Designing an antibody Fv against an HRDC domain-containing protein

The starting design is an antibody Fv whose heavy chain (HC) and light chain (LC) both rest on an acidic surface of an HRDC domain-containing protein from the Chryseobacterium group. All structures and binding effects here are computed estimates that await experimental confirmation.

Target sequence: MKVKVFQIRISEEFLTADQNAINDFLEENDVMNTNSKLIEDEMNYWSVLISYQEKKSKPVSSKAVPISEEELSEEEMIIYNKLKDWRSEKAKESQLPAYIIFHNAHLLSIAKQKPSNLEDLEQINGLGKSKTEKYGTEIIEVLENA

Starting design: VH: EVQLVESGGGLVQPGKSLKLSCEASGFNINEKAMHWVRQAPGRGLESVAYISNFGSTIKYADAVKGRFTVSRDNAKNLLFLQMNILKSEDTAMYYCARQTRSLQYWGQGTMVTVSS VL: DIQMTQSPSSLPASLGDRVTINCQASQDVSNALNWYQQKPGKAPKLLIYYKTKLADGVPSRFSGSGSGRDSSFTISSLESEDIGSYYCQQDRTSPVTFGPGTKLEIK

A model of the two together, with the target as the first chain:
Amino acid sequence: MKVKVFQIRISEEFLTADQNAINDFLEENDVMNTNSKLIEDEMNYWSVLISYQEKKSKPVSSKAVPISEEELSEEEMIIYNKLKDWRSEKAKESQLPAYIIFHNAHLLSIAKQKPSNLEDLEQINGLGKSKTEKYGTEIIEVLENA
Amino acid sequence: EVQLVESGGGLVQPGKSLKLSCEASGFNINEKAMHWVRQAPGRGLESVAYISNFGSTIKYADAVKGRFTVSRDNAKNLLFLQMNILKSEDTAMYYCARQTRSLQYWGQGTMVTVSS
Amino acid sequence: DIQMTQSPSSLPASLGDRVTINCQASQDVSNALNWYQQKPGKAPKLLIYYKTKLADGVPSRFSGSGSGRDSSFTISSLESEDIGSYYCQQDRTSPVTFGPGTKLEIK
Repeated sequence: MKVKVFQIRISEEFLTADQNAINDFLEENDVMNTNSKLIEDEMNYWSVLISYQEKKSKPVSSKAVPISEEELSEEEMIIYNKLKDWRSEKAKESQLPAYIIFHNAHLLSIAKQKPSNLEDLEQINGLGKSKTEKYGTEIIEVLENA
Repeated sequence: EVQLVESGGGLVQPGKSLKLSCEASGFNINEKAMHWVRQAPGRGLESVAYISNFGSTIKYADAVKGRFTVSRDNAKNLLFLQMNILKSEDTAMYYCARQTRSLQYWGQGTMVTVSS
Repeated sequence: DIQMTQSPSSLPASLGDRVTINCQASQDVSNALNWYQQKPGKAPKLLIYYKTKLADGVPSRFSGSGSGRDSSFTISSLESEDIGSYYCQQDRTSPVTFGPGTKLEIK
């Protein structure tokens, strides 16, 4: 059993993004318990403590050895760096940690496989439908503009 | 700079086979998902076949499943559509198209007429 | 397969008119909806991708909008070169599927 803390900022700018982050986490994990408390500060937010267990993964037969940066070609490294830049800007806009947007492992796989559409993107390394719907067209734009 | 050129169309009798080719230039054919799309005379556009970059995913329209096969020759930069057991309903202009956010790059088409 | 519908099927209009074509998918396609123009005897040409984005080299009089399963394509001021057929298309799920088309004719 593991625990994680989320902040859900109460503002027009951030509320939807913060809710989406916790909802993505709930979709990816088996939640056992939640506790929440309203924190009044310069920006009010809900502090949410979640007790959870990682879901039993589907068979990992399609997930080969994790890709490292050393395995990328020169072209793939250029793409990977553009994806990291995109993630950094998205994280700043949302005031979320970069790993909530995408883990490095996801970006490495995207740079290697270069999916052409949302359906192919959705198939990469267990990327969920939720992340594909939120970010997929932006990812495809980065790949096509690289 | 990106160009796609179809060939191999023609007049063919029902029940026979035909193989279409699409030659790509300006990019490597294995780097992008590719589509075959057809248009019957006076009709709209209909997707026929899809092959992902590197070929890990292949999909077909229901009307052609089991009869048509899409493939690539990466060394020659060619996309193929093998059409078996042709029917009069398969009469159409056949286009190859490259996925770039959407189907931005199309060939000029090659006409396939299936008639007795 | 995702079914696509389009209206109107035929659209006569005068030069300078504002023209709107509607498209509906049988299910939500996210932003993966595109618009194509096809001239007689030619391959389709991409105009709008991802519902609202203008393809390279496409005049700004063309625009797209929509949400959920519904999308619209608009020509703000019709020009004589805009004669042709217009298709919406989804590429959220393979196989990609096209609307039945709208034939735009200038009176």

Numbering runs sequentially along each chain. Binder residues carry HC or LC, and residues without a prefix belong to the target.

At the centre of the site, a target loop spanning K114 to N117 leads into a helix bearing L118, E119, D120 and E122. HC N53 hydrogen-bonds to the backbone of Q113 and K114, and HC Y50 to N117 and D120. HC K59 and LC S94 hold E119, while LC R92 lies against L118 and forms salt bridges with E122 and E133. Along another helix, HC R101 pairs with E141 and HC K32 with E144.

Introduce HC S52→K and what you get is a predicted improvement in binding. The serine in CDR-H2 only grazes D120, whereas the longer lysine rests against it. Extra reach and a positive charge plausibly suit this acidic spot, although no salt bridge appears. HC Q99 also gains a hydrogen bond to N117. This candidate becomes the parent, the design on which further mutations are made.

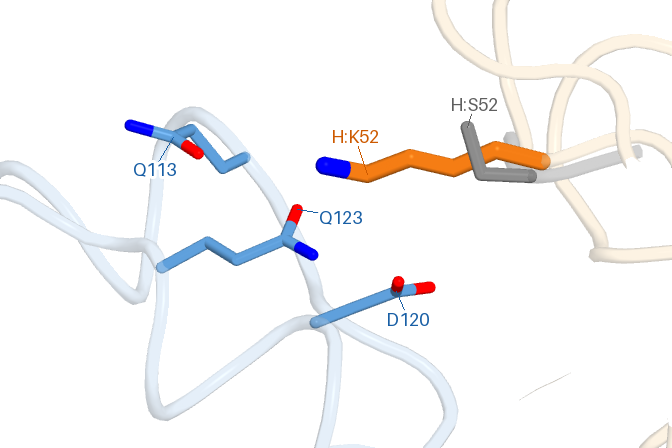
HC S52→K near Q113, D120 and Q123, with the old side chain gray, the new one orange and target residues blue. Dashes in these pictures mark polar contacts in a single prediction; the description keeps to bonds found in a majority of the models.

The combination HC K59→N / LC R92→K / LC S94→I makes the Fv bind far worse in the prediction. In the parent, these positions hold E119, E122 and E133. The candidate cannot be placed reliably, so its contacts are unknown, but removing both a charge and a hydroxyl beside E119 may be costly. The parent stays.

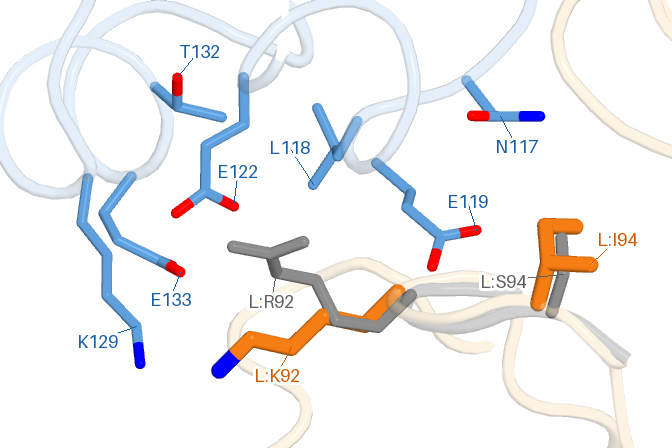
LC R92→K / LC S94→I laid onto the parent's pose, near E119, E122 and E133.

The binder with HC F54→Y / HC K59→R / LC R92→Y is a weaker predicted hit than the parent. HC R59 keeps its charge but loses the salt bridge to E119. LC Y92 trades salt bridges for hydrogen bonds to E122 and the E119 backbone, and HC Y54 remains peripheral. Elsewhere, hydrogen bonds to N117 disappear. No single mutation can be blamed, and none is kept.

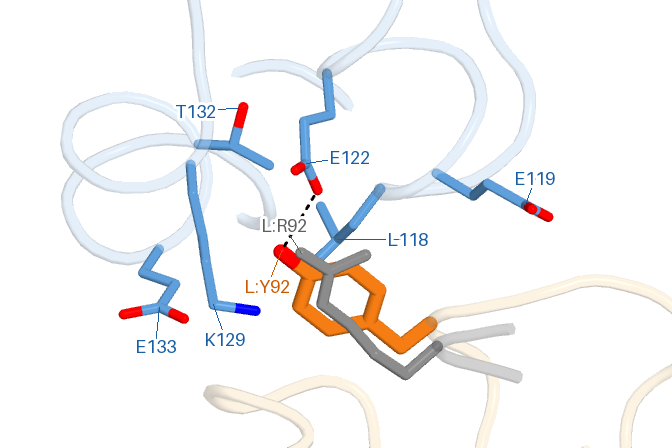
LC R92→Y beside L118, E119, E122 and E133.

If HC A33→S / HC T100→F / LC N31→D is engineered into this binder, the target is expected to find it a tighter partner. The new hydroxyl of HC S33 hydrogen-bonds to S116, which alanine only brushes in the parent. HC F100 lies against E144 as threonine does, and LC D31 stays at the fringe of T137. HC K52 now reaches the backbone of Q113 and K114, although HC K32 and HC Y50 give up polar contacts. A closer fit around the target loop may explain the gain, but the credit belongs to the set, which enters the parent.

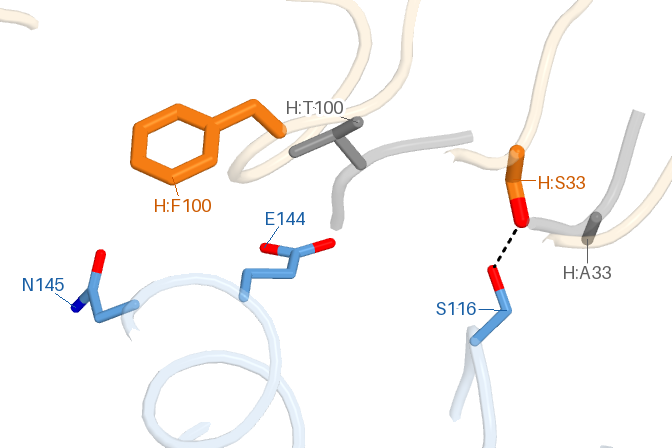
HC T100→F / HC A33→S with S116, E144 and N145.

For HC K52→R / HC F100→L / LC Y49→R, predicted affinity is severely compromised. The arginines form salt bridges to D120 and E141, and the leucine still meets E144. However, the lysine's bonds to the target backbone vanish, as do those from HC Q99 to S116. Added charge pairing apparently cannot replace this hydrogen-bond network, and the parent stands.

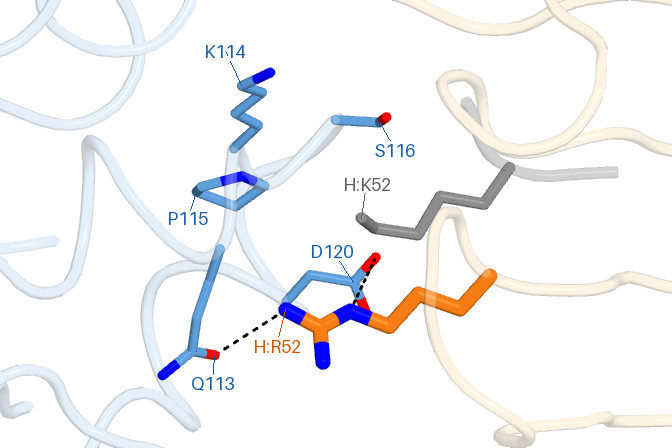
HC K52→R among Q113, K114, S116 and D120.

Introduce HC S33→L / HC R101→K and what you get is a steep decline in computed binding. HC K101 preserves the arginine's contacts with E141 and E144. HC L33 touches S116 but lacks the hydroxyl to bond with it, and HC K52 lets go of the Q113 and K114 backbone. Crowding by leucine is a reasonable suspicion, though it is not tested alone. Both mutations are dropped.

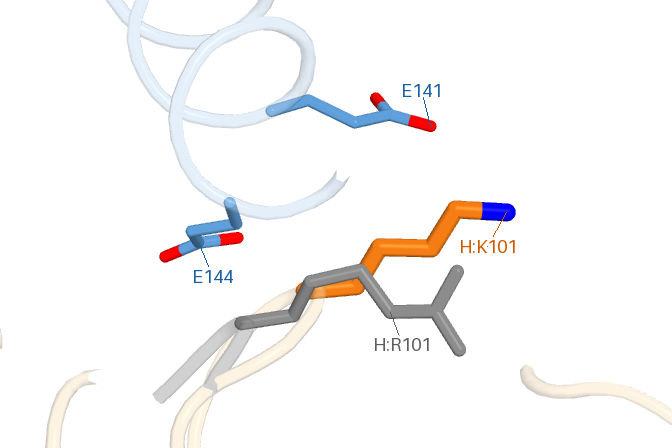
HC R101→K beside E141 and E144.

The set HC F100→P / LC S30→D / LC R92→Y makes predicted binding much worse. The parent uses these positions to contact E144, E133 and the stretch around L118, while the candidate has no dependable placement. Aspartate could repel E133, and proline could distort CDR-H3. The parent is retained.

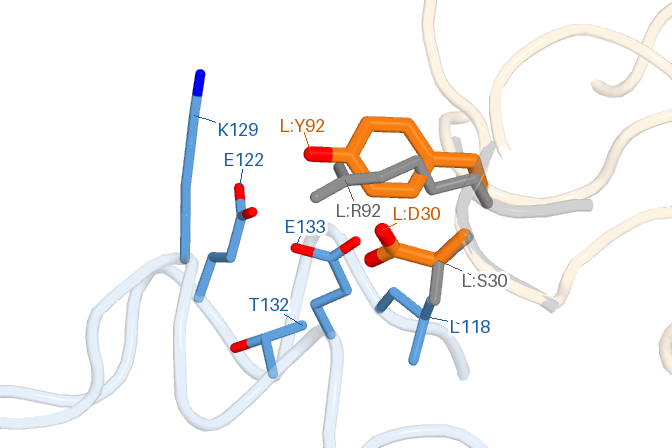
LC R92→Y / LC S30→D laid onto the parent's pose, near L118, E122 and E133.

The binder with LC D31→N / LC A32→E is a far weaker predicted hit than the parent, and is set aside. Its binding geometry is uncertain. The first mutation merely restores the starting residue, so suspicion falls on the second, which puts a longer, charged side chain where alanine skims T137 and the hydrophobic L118.

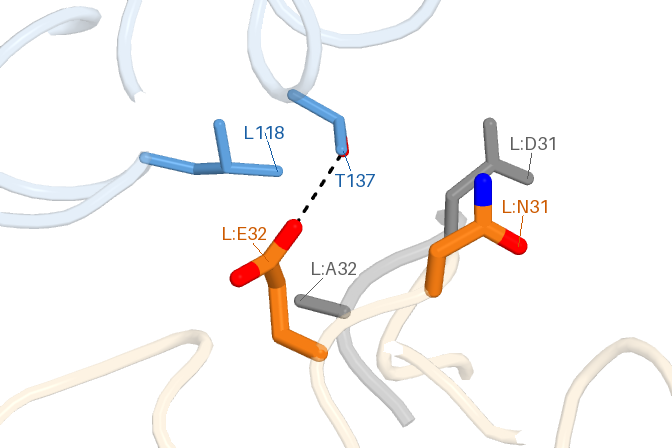
LC A32→E / LC D31→N near L118 and T137.

If LC R92→Y / LC P95→L is engineered in, the target is predicted to find a tighter partner. Tyrosine replaces the salt bridge to E122 with a hydrogen bond and lies across L118 and E119, with backbone pairing that now includes L118. LC S94 gains a hydrogen bond to N117. Neither residue at LC position 95 makes lasting contact, but removing proline may let CDR-L3 settle differently. The same tyrosine appears in earlier losing candidates, so the accompanying mutations evidently matter. This pair joins the parent.

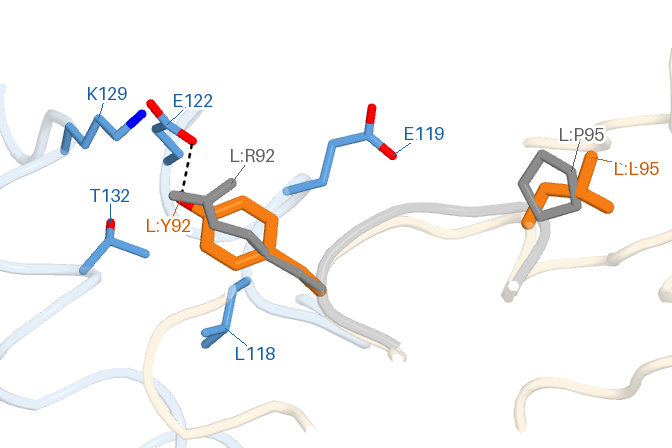
LC R92→Y / LC P95→L with L118, E119 and E122.

For LC A32→T, computed affinity is essentially unaltered. Threonine rests on L118 just as alanine does, while LC D31 slips away from T137. The position seems to tolerate a small, neutral replacement, and the parent keeps alanine.

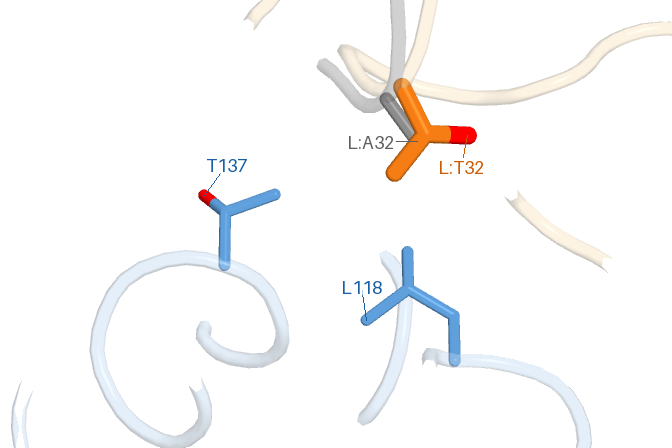
LC A32→T beside L118 and T137.

Introduce HC I58→T and what you get is no real shift in predicted binding. Neither side chain engages the target consistently. HC Q99 loses a hydrogen bond to S116 without evident cost, a warning against reading too much into one contact. The parent is unchanged.

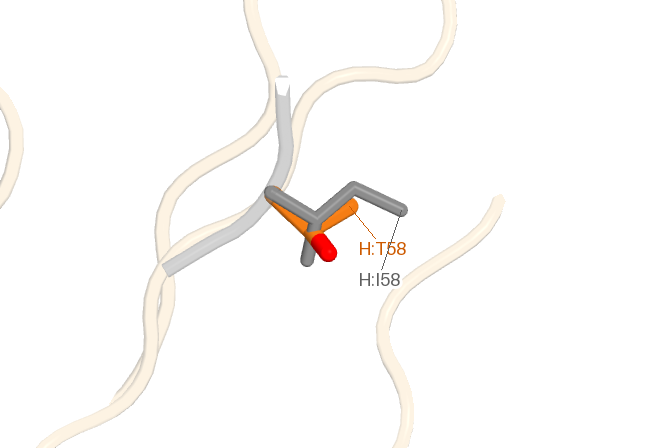
HC I58→T, with no target residue close enough to be drawn.

The combination LC S30→Y / LC Y49→N / LC D91→S makes modelled binding worse. LC Y30 extends beyond E133 to L118, E122 and T132, but LC N49 loses the tyrosine's hydrogen bond to E141. LC position 91 remains marginal to N117. Meanwhile, HC S33 and HC K52 lose bonds to the target loop. The broader contact at one edge apparently fails to repay these losses, so the parent stays.

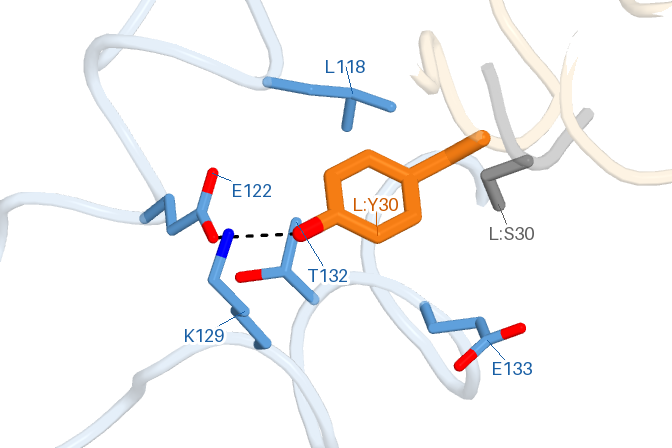
LC S30→Y among L118, E122, T132 and E133.

The binder with HC F100→L / LC A55→E / LC T93→S is a weaker computed hit than the parent. Leucine still contacts E144, but LC S93 only brushes E119, against which threonine sits closely. LC E55, like alanine, makes no persistent contact, though it adds negative charge to a binder facing an acidic surface. HC R101 also loses its salt bridge to E141. Any of these could contribute, and the candidate is discarded.

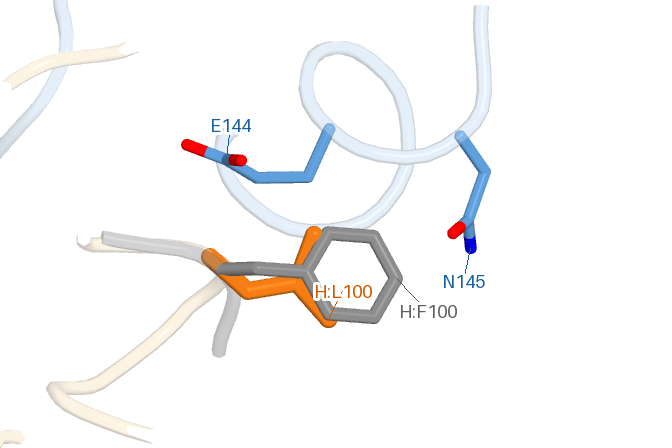
HC F100→L beside E144 and N145.

If LC K53→P / LC Y92→D / LC S94→H is engineered in, the target is expected to find a much looser partner. The mutations remove side chains that pair with E141, cover L118 and hydrogen-bond to N117 and E119. No trustworthy complex emerges, so repulsion between LC D92 and the nearby glutamates remains an inference. None is carried forward.

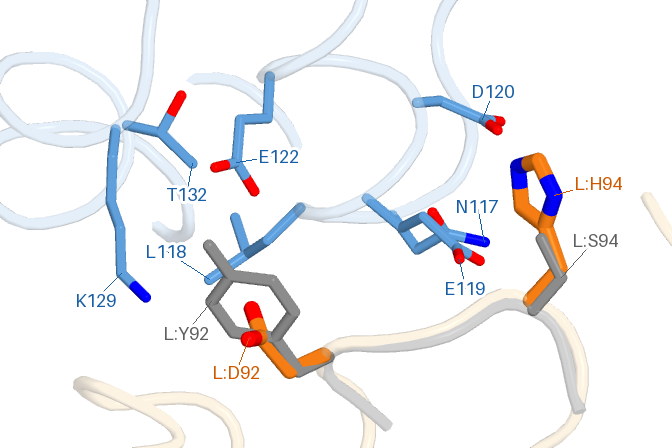
LC Y92→D / LC S94→H laid onto the parent's pose, near N117, L118, E119 and E122.

The best design overall therefore carries HC A33→S / HC S52→K / HC T100→F / LC N31→D / LC R92→Y / LC P95→L. It is predicted to bind far better than the start, with a confidently modelled interface.

Final design: VH: EVQLVESGGGLVQPGKSLKLSCEASGFNINEKSMHWVRQAPGRGLESVAYIKNFGSTIKYADAVKGRFTVSRDNAKNLLFLQMNILKSEDTAMYYCARQFRSLQYWGQGTMVTVSS VL: DIQMTQSPSSLPASLGDRVTINCQASQDVSDALNWYQQKPGKAPKLLIYYKTKLADGVPSRFSGSGSGRDSSFTISSLESEDIGSYYCQQDYTSLVTFGPGTKLEIK

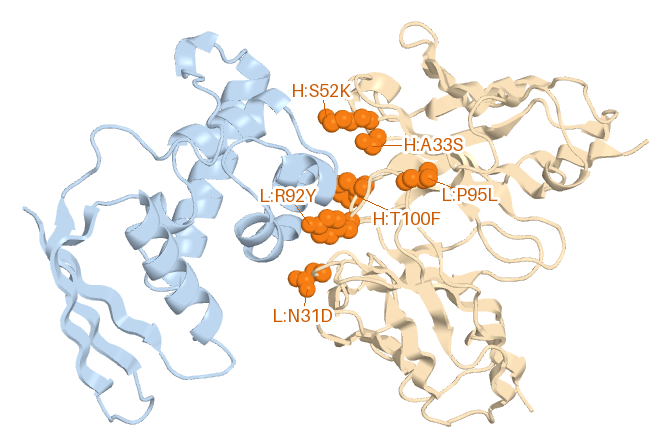
The whole final complex, with the target pale blue, the binder pale orange and side chains that differ from the start as orange spheres.

Against this target, the predictions favor hydrogen bonds to the stretch from Q113 to S116, supplied by a small hydroxyl at HC S33, a long lysine at HC K52, and the polar side chains of HC Y50, HC N53 and HC Q99. Of the retained mutations, only the lysine shows its benefit in isolation. Around L118, E119 and E122, they favor the aromatic ring and hydroxyl of LC Y92 in company with LC L95, supported by LC T93, LC S94 and a small, neutral residue at LC position 32. On the other helix, they favor positive charges at HC R101 and LC K53 and a tyrosine at LC Y49 facing E141, with HC F100 against E144.

The losing combinations suggest avoiding acidic side chains at LC positions 30, 32 and 92, hydrophobic bulk at HC position 33, larger replacements for LC S94, and proline at contact positions. Even on so acidic a surface, the predictions favor preserving the hydrogen-bond network at the target loop over adding salt bridges at its expense.